# Mutations in a nanobody designed against a Trichinella immunoglobulin domain protein

The surface covered by this nanobody consists mostly of loops on its target, a putative immunoglobulin domain protein from Trichinella. A stretch near the end of the target sequence presents aromatic and aliphatic side chains among acidic ones, and neighboring loops border it. All changes in binding described here, like the structures, come from computation and not from measurement.

Target sequence, possibly a single domain of the protein: MWLKENVSVTALSSAEMRGELQLRCDAEGYDEPLYRWYHNGHRLRRSERVTWRGRRLTVHAVTVHDNGVYSCEAENSAGIVRSFEDYVLSLPVR

Starting nanobody: DVQLVESGGGLVQAGGSLRLSCAASGFTVGDYYMYWGRQAPGKGREWVSGIYPYSDITAYASSVKGRFTISRDNAKNTLYLQMNNLKPEDTALYYCVKVDVEYSGGGATVGNKFYWGQGTQVTVSS

Numbering is sequential along each chain, and residues belong to the binder unless labeled as the target's. Initially, Y35 of CDR1 and several framework residues gather around target F84, while Y33 lies against target V69 and V88. CDR2 meets the loop around target N40, and CDR3 runs along target E85 to S90 and reaches target S14 to E16. Each mutant is built on and compared with the baseline, the best design up to that point.

## 1. Y52E+T109I+V110I+F114P

For the Y52E+T109I+V110I+F114P mutant, the predicted strength of binding shrinks sharply. In the baseline, Y52 hydrogen-bonds to the backbone of target G41 and T109 to that of target S90, while V110 touches target S14 and F114 target E85. The mutant has no reliable placement, so the loss of aromatic rings and the threonine hydroxyl is only a plausible cause. The starting design remains the baseline.

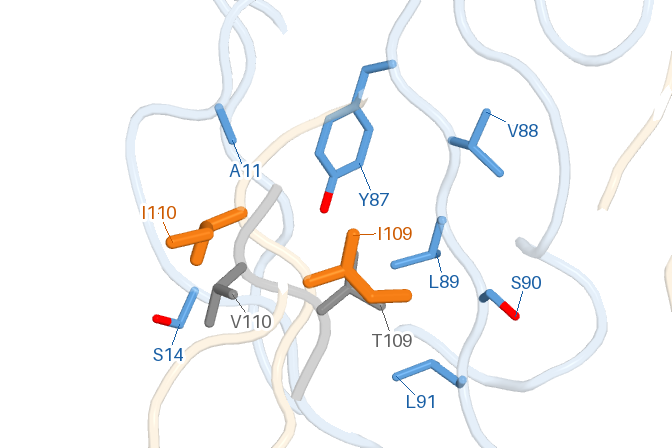
T109I and V110I are shown near target S14, L89 and S90, with old side chains gray, new ones orange and target residues blue. Throughout, dashed lines are the polar contacts of just the one model drawn; the description keeps to bonds found in a majority of the models.

## 2. Y33W+Y35W+V101I+F114Y

The computed effect of Y33W+Y35W+V101I+F114Y on binding is strongly negative. Each mutation enlarges a side chain already in contact with the stretch from target F84 to S90. Crowding may be responsible, although no dependable complex emerges to show it. None of the mutations is kept.

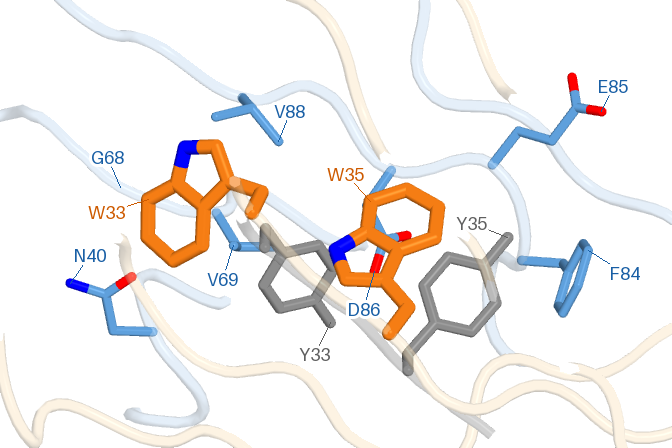
Y33W and Y35W are shown beside target V69, F84 and V88.

## 3. Y52N

With Y52N, the binder is expected to underperform the baseline. The CDR2 tyrosine rests on target N40 and V69 and hydrogen-bonds to the backbone of target G41. Asparagine is polar too, but probably too small to cover the same surface, and the mutant's binding position is uncertain. Y52 is retained.

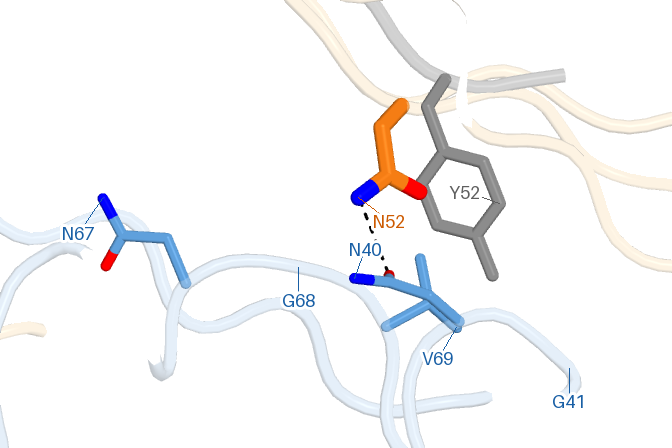
Y52N is shown with target N40, G41 and V69.

## 4. I57Y

I57Y is predicted to be an improvement. The CDR2 isoleucine only grazes target N40, whereas tyrosine lies against target N40 and H42, hydrogen-bonding to the backbone of the former and to the histidine. A longer side chain with a polar tip appears to suit this polar loop. The mutant becomes the baseline.

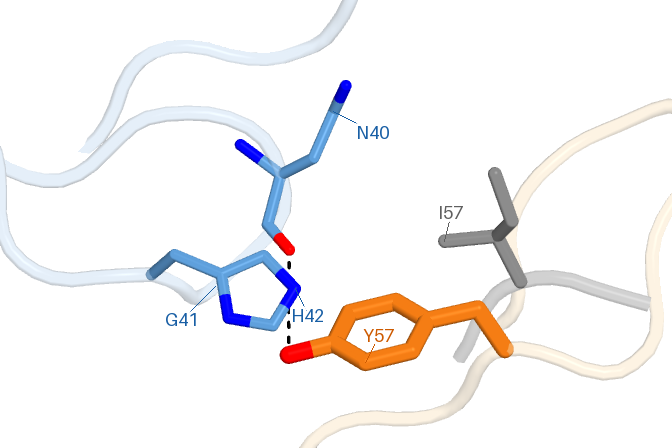
I57Y is shown with target N40, G41 and H42.

## 5. Y33L+F114L

For the Y33L+F114L mutant, modeled binding weakens greatly. In the new baseline, Y33 hydrogen-bonds to target D86 besides covering target V69 and V88, and F114 leans on target E85. Leucine is hydrophobic but offers neither a flat ring nor a hydroxyl, which may explain why no settled complex is found. Both mutations are dropped.

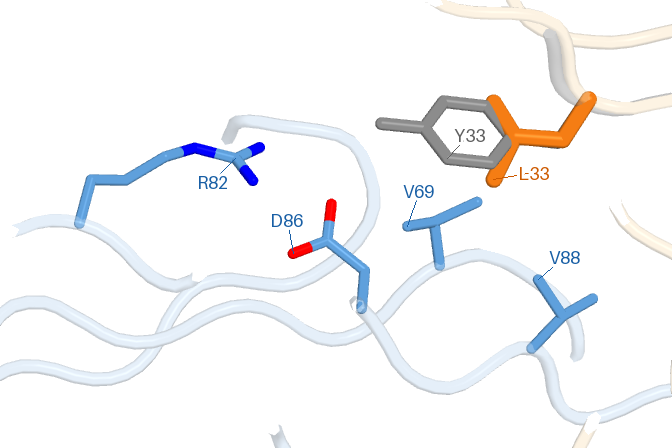
Y33L is overlaid on the earlier design's pose, near target V69, D86 and V88.

## 6. Y52E+A108V+T109I+F114P

The predicted effect of Y52E+A108V+T109I+F114P on binding is severely negative. The mutations remove the rings facing target N40 and E85 and put branched hydrocarbons at the CDR3 positions facing target E16 and L89. Proline may also distort the base of CDR3, but the bound arrangement is too uncertain to single out a cause. The baseline stands.

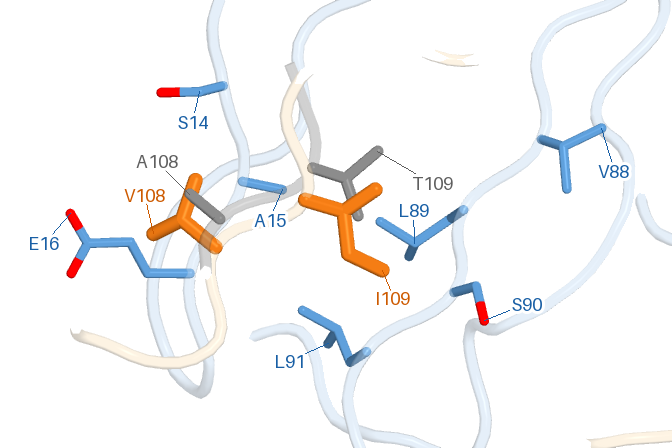
A108V and T109I are shown near target A15, E16 and L89.

## 7. G105D

With G105D, the binder is expected to track the baseline closely. Neither glycine nor aspartate at this CDR3 position makes lasting contact with the target, which probably explains the tolerance. Elsewhere, Y33 gains packing against target D86, and Y57 loses its hydrogen bonds to target N40 and H42. G105D is not carried forward.

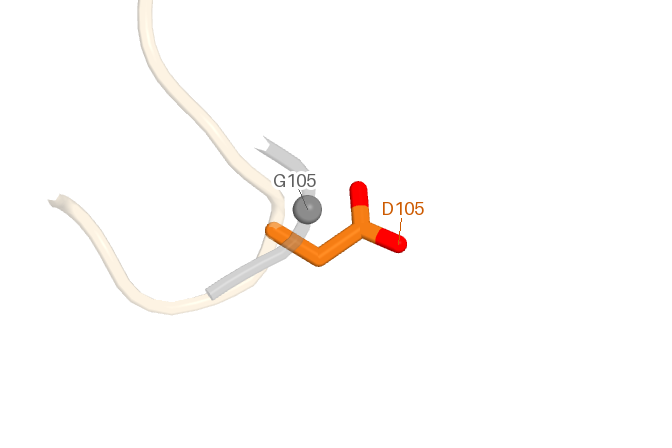
G105D is shown with no target residue near enough to be drawn.

## 8. Y52S+Y57L

Y52S+Y57L is a predicted setback. Both tyrosines engage the loop from target N40 to H42, and neither smaller replacement stays in touch with the target. A59 comes against target N40, but Y33 loses its hydrogen bond to target D86, Y35 its packing with target F84, and W47 its packing with target R82. The CDR2 rings may therefore help seat the wider interface, and both are retained.

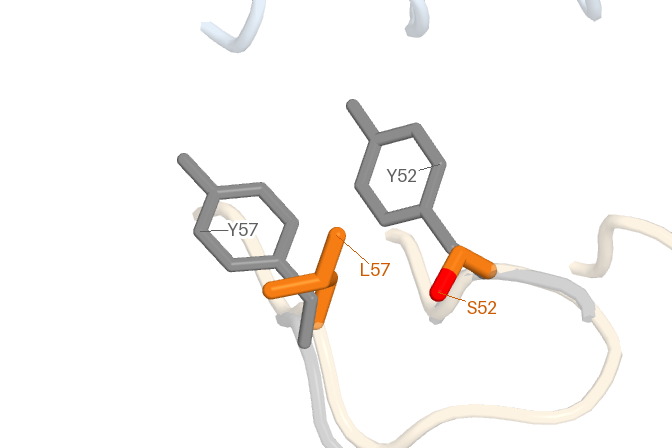
Y52S and Y57L are shown with the earlier binder overlaid on the new pose and no target residue near enough to be drawn.

## 9. Y33D+V99S+Y103N+F114V

For the Y33D+V99S+Y103N+F114V mutant, computed binding strength falls steeply. Y33 and V99 normally cover target V88, Y103 engages target S90, and F114 meets target E85. All four side chains shrink, and D33 could be repelled by target D86, although no trustworthy complex is available to check this. The baseline is unchanged.

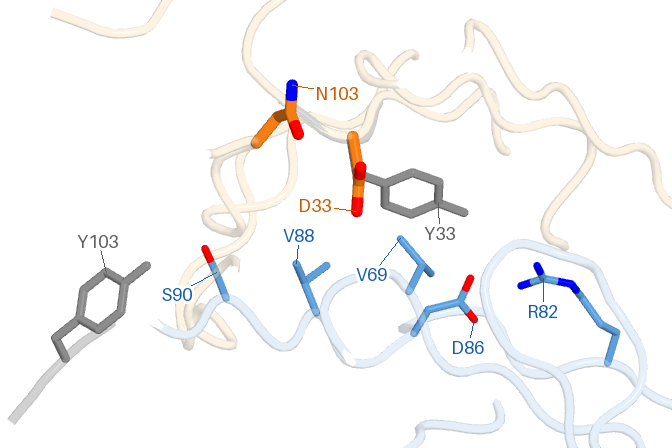
Y33D and Y103N are overlaid on the earlier design's pose, near target D86, V88 and S90.

## 10. Y33W+Y103Q+A108Y+F114N

The modeled effect of Y33W+Y103Q+A108Y+F114N on binding is strongly negative. Tryptophan lacks the hydroxyl that Y33 can offer target D86, Y108 adds bulk where alanine meets target E16, and amides replace the rings beside target S90 and E85. Any of these could contribute, as the mutant's position is unresolved. The set is discarded.

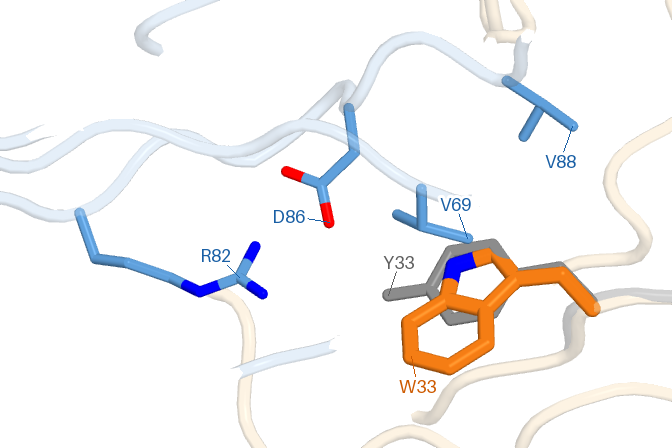
Y33W is overlaid on the earlier design's pose, near target V69, R82 and D86.

## 11. Y52F+T109S

With Y52F+T109S, the binder is predicted to fall short of the baseline. Lacking the hydroxyl, F52 gives up the hydrogen bond to target G41 and touches target G68 instead, while Y57 lets go of target H42. S109 keeps the backbone pairing with target A15 and gains a hydrogen bond to target Y87, but loses target L89 and S90. Either small deletion, of a hydroxyl or a methyl, may matter, and neither is kept.

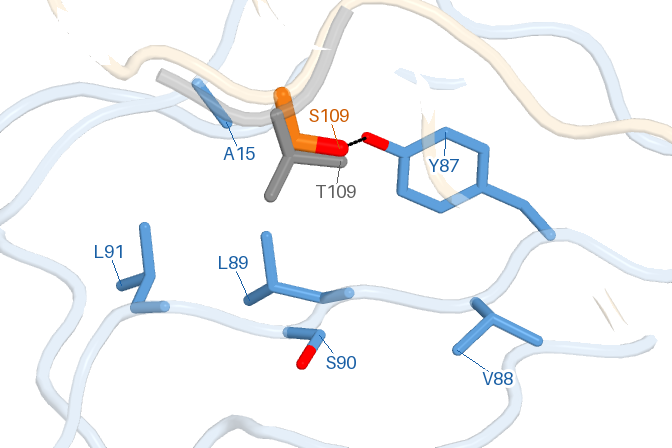
T109S is shown with target A15, Y87, L89 and S90.

## 12. A59D+A108L

A59D+A108L is a predicted improvement. In CDR3, leucine extends across target S14, A15 and E16, where alanine reaches only the last, though V110 loses target S14. In CDR2, D59 merely brushes target G41, yet Y52 gains a hydrogen bond to target R82 and P53 settles against target V69, while Y57 loses its hydrogen bonds. The benefit could arise in either loop. Both mutations enter the baseline.

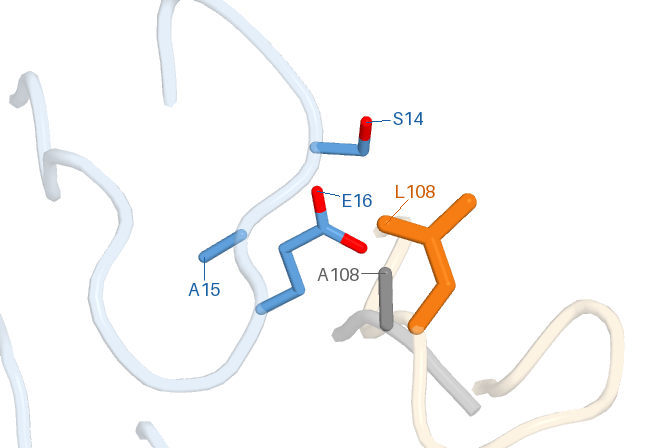
A108L is shown with target S14, A15 and E16.

## 13. N112I+F114K

For the N112I+F114K mutant, predicted binding strength drops sharply. N112 lies against target Y87 and V88 and hydrogen-bonds to the latter's backbone, which an isoleucine side chain cannot do. Lysine might in principle pair with target E85, but no convincing complex forms to support that. Neither mutation is adopted.

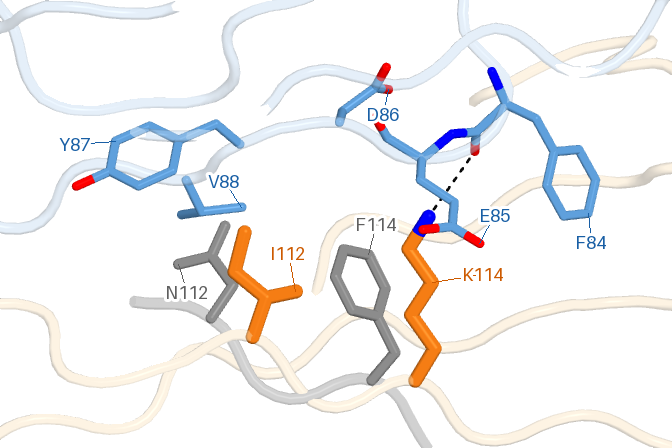
N112I and F114K are shown near target E85, Y87 and V88.

## 14. Y33M+Y52F+Y57D+D59A

The expected effect of Y33M+Y52F+Y57D+D59A on binding is heavily negative. Besides reverting position 59, the mutations remove the hydroxyls directed at target D86 and R82 and the ring resting on target H42. Losing these tyrosines is a reasonable explanation, although the new contacts cannot be established. The baseline is retained.

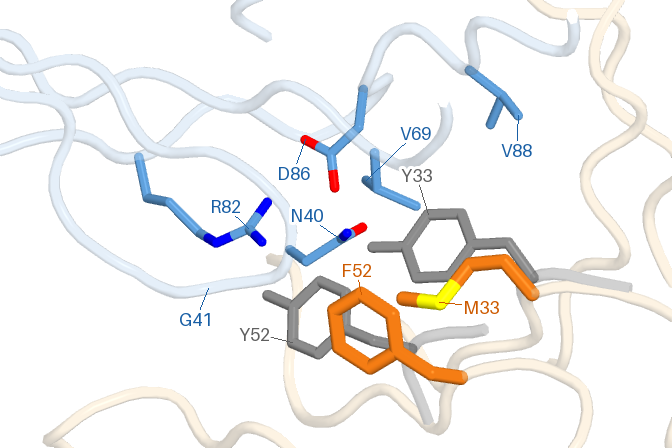
Y33M and Y52F are overlaid on the earlier design's pose, near target V69, R82 and D86.

## 15. Y35S

With Y35S, the binder is predicted to underperform the baseline by a wide margin. This CDR1 tyrosine both presses against target F84 and hydrogen-bonds to its backbone. Serine keeps a hydroxyl but presumably lacks the reach for either role, and this mutation alone leaves the nanobody without a well-defined position. Y35 stays.

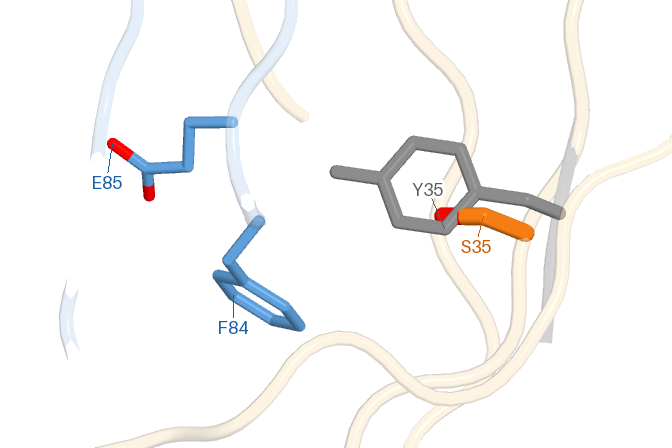
Y35S is shown with target F84 and E85.

## 16. G30S+Y54G+E102I+L108A

G30S+Y54G+E102I+L108A is computed to be an improvement. Positions 30 and 102 have no persistent target contact before or after, and G54 gives up the tyrosine's contacts with target N67 and G68. A108 touches only target E16, but V110 regains target S14, and T109 engages target L89 and the backbone of target S90. Meanwhile, Y103 and T109 each lose a hydrogen bond to the target backbone. Alanine may let its neighbors settle better, but the contacts do not reveal which mutation is responsible. All four enter the baseline.

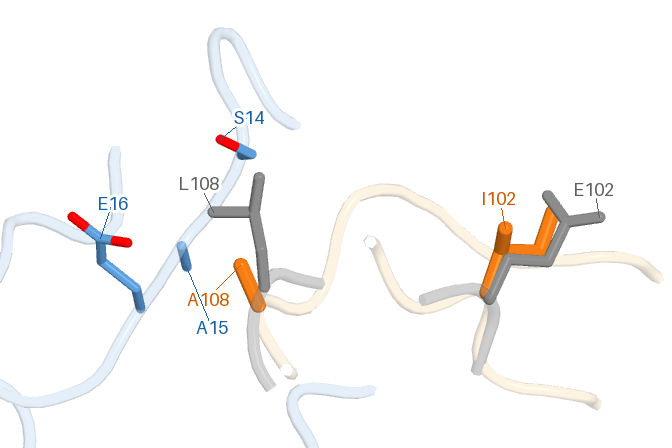
L108A and E102I are shown with target S14, A15 and E16.

## 17. V101L+N112S

For the V101L+N112S mutant, modeled binding weakens substantially. Both original CDR3 residues contact target V88. Leucine may crowd that site, and serine may be too short to reach the target backbone as asparagine does. The complex is too uncertain to distinguish these possibilities, and the baseline stands.

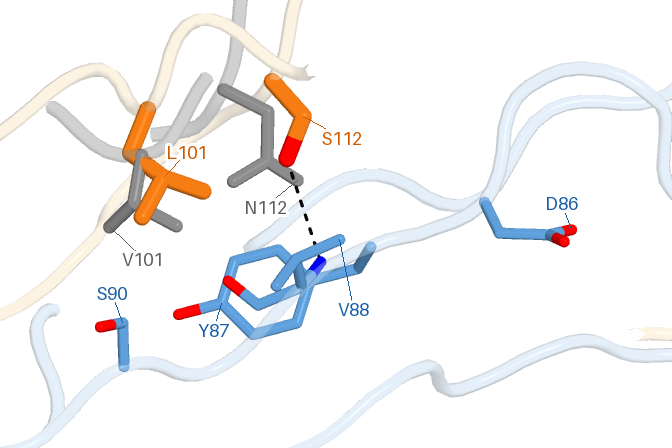
V101L and N112S are shown near target Y87, V88 and S90.

## 18. Y33R+Y52G+V97T+F114G

The computed effect of Y33R+Y52G+V97T+F114G on binding is strongly negative. Glycines strip away the rings against target V69 and E85, and arginine brings a charge to the position covering target V69 and V88. V97 has only a glancing contact with target F84 to lose. Reduced aromatic packing is a likely cause, though no reliable bound structure results. None of the mutations is kept.

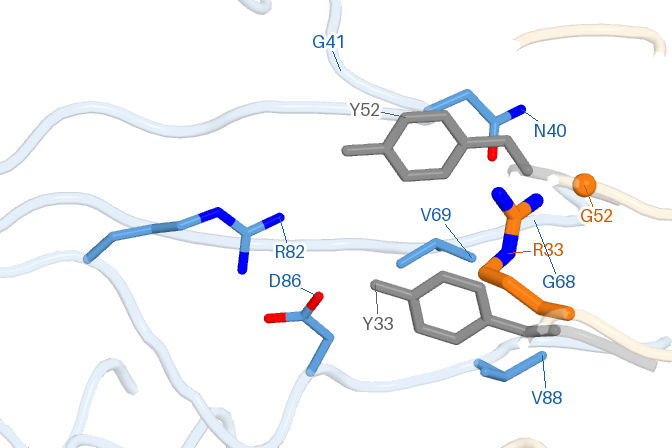
Y33R and Y52G are overlaid on the earlier design's pose, near target V69, R82 and D86.

## 19. Y57L+Y103S+A108L+N112Q

With Y57L+Y103S+A108L+N112Q, the binder is expected to fall far behind the baseline. L57 still touches target H42, and Q112 preserves the asparagine's contacts while adding a hydrogen bond to the backbone of target D86. However, S103 loses target S90, L108 reaches no further than target E16, and packing disappears between T109 and target L89 and between V110 and target S14. A loosened CDR3 seems the likeliest explanation. The baseline is unchanged.

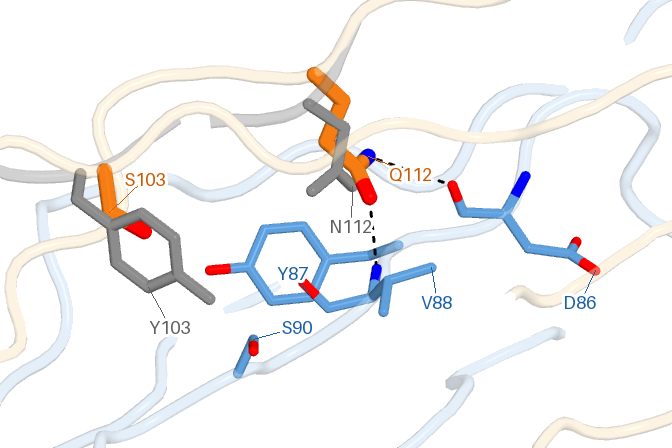
N112Q and Y103S are shown near target D86, V88 and S90.

## The best design and what the target favors

The best design is mutant 16, which carries G30S+Y54G+I57Y+A59D+E102I relative to the start. It is predicted to bind far better than the starting nanobody, and its interface is modeled with confidence.

Final sequence: DVQLVESGGGLVQAGGSLRLSCAASGFTVSDYYMYWGRQAPGKGREWVSGIYPGSDYTDYASSVKGRFTISRDNAKNTLYLQMNNLKPEDTALYYCVKVDVIYSGGGATVGNKFYWGQGTQVTVSS

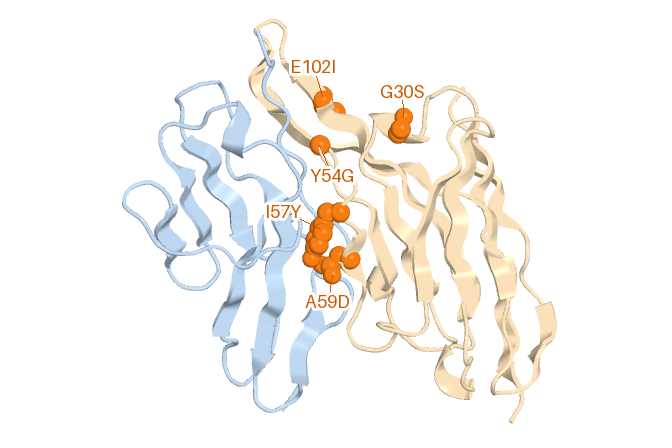
The whole final complex is shown with the target pale blue, the binder pale orange and side chains that differ from the start as orange spheres.

The predictions favor tyrosines that combine packing with polar contacts. Single mutations support Y35 against target F84, Y52 among target N40, G41, V69 and R82, and Y57 against target H42. The hydrogen bonds of Y57 are absent from the best design, so its ring may matter more. Y33 beside target D86, Y103 beside target S90 and the F114 ring against target E85 also appear worth preserving, although their evidence comes only from combined mutations.

Along CDR3, the predictions favor compact side chains and hydrogen bonds to the target backbone: valines at 99 and 101 and asparagine at 112 around target V88, and threonine at 109 between target A15 and S90. These preferences also rest on combined mutations. Position 108 is less settled, since changes both to and from leucine occur in improved mutants.

The changes to avoid, on this computed evidence, are replacing the central aromatic rings with small or charged side chains, enlarging several already packed residues together, and removing polar groups that reach the target backbone. Room for predicted gains lies at the rim of the interface, with the contacts along target F84 to S90 largely preserved.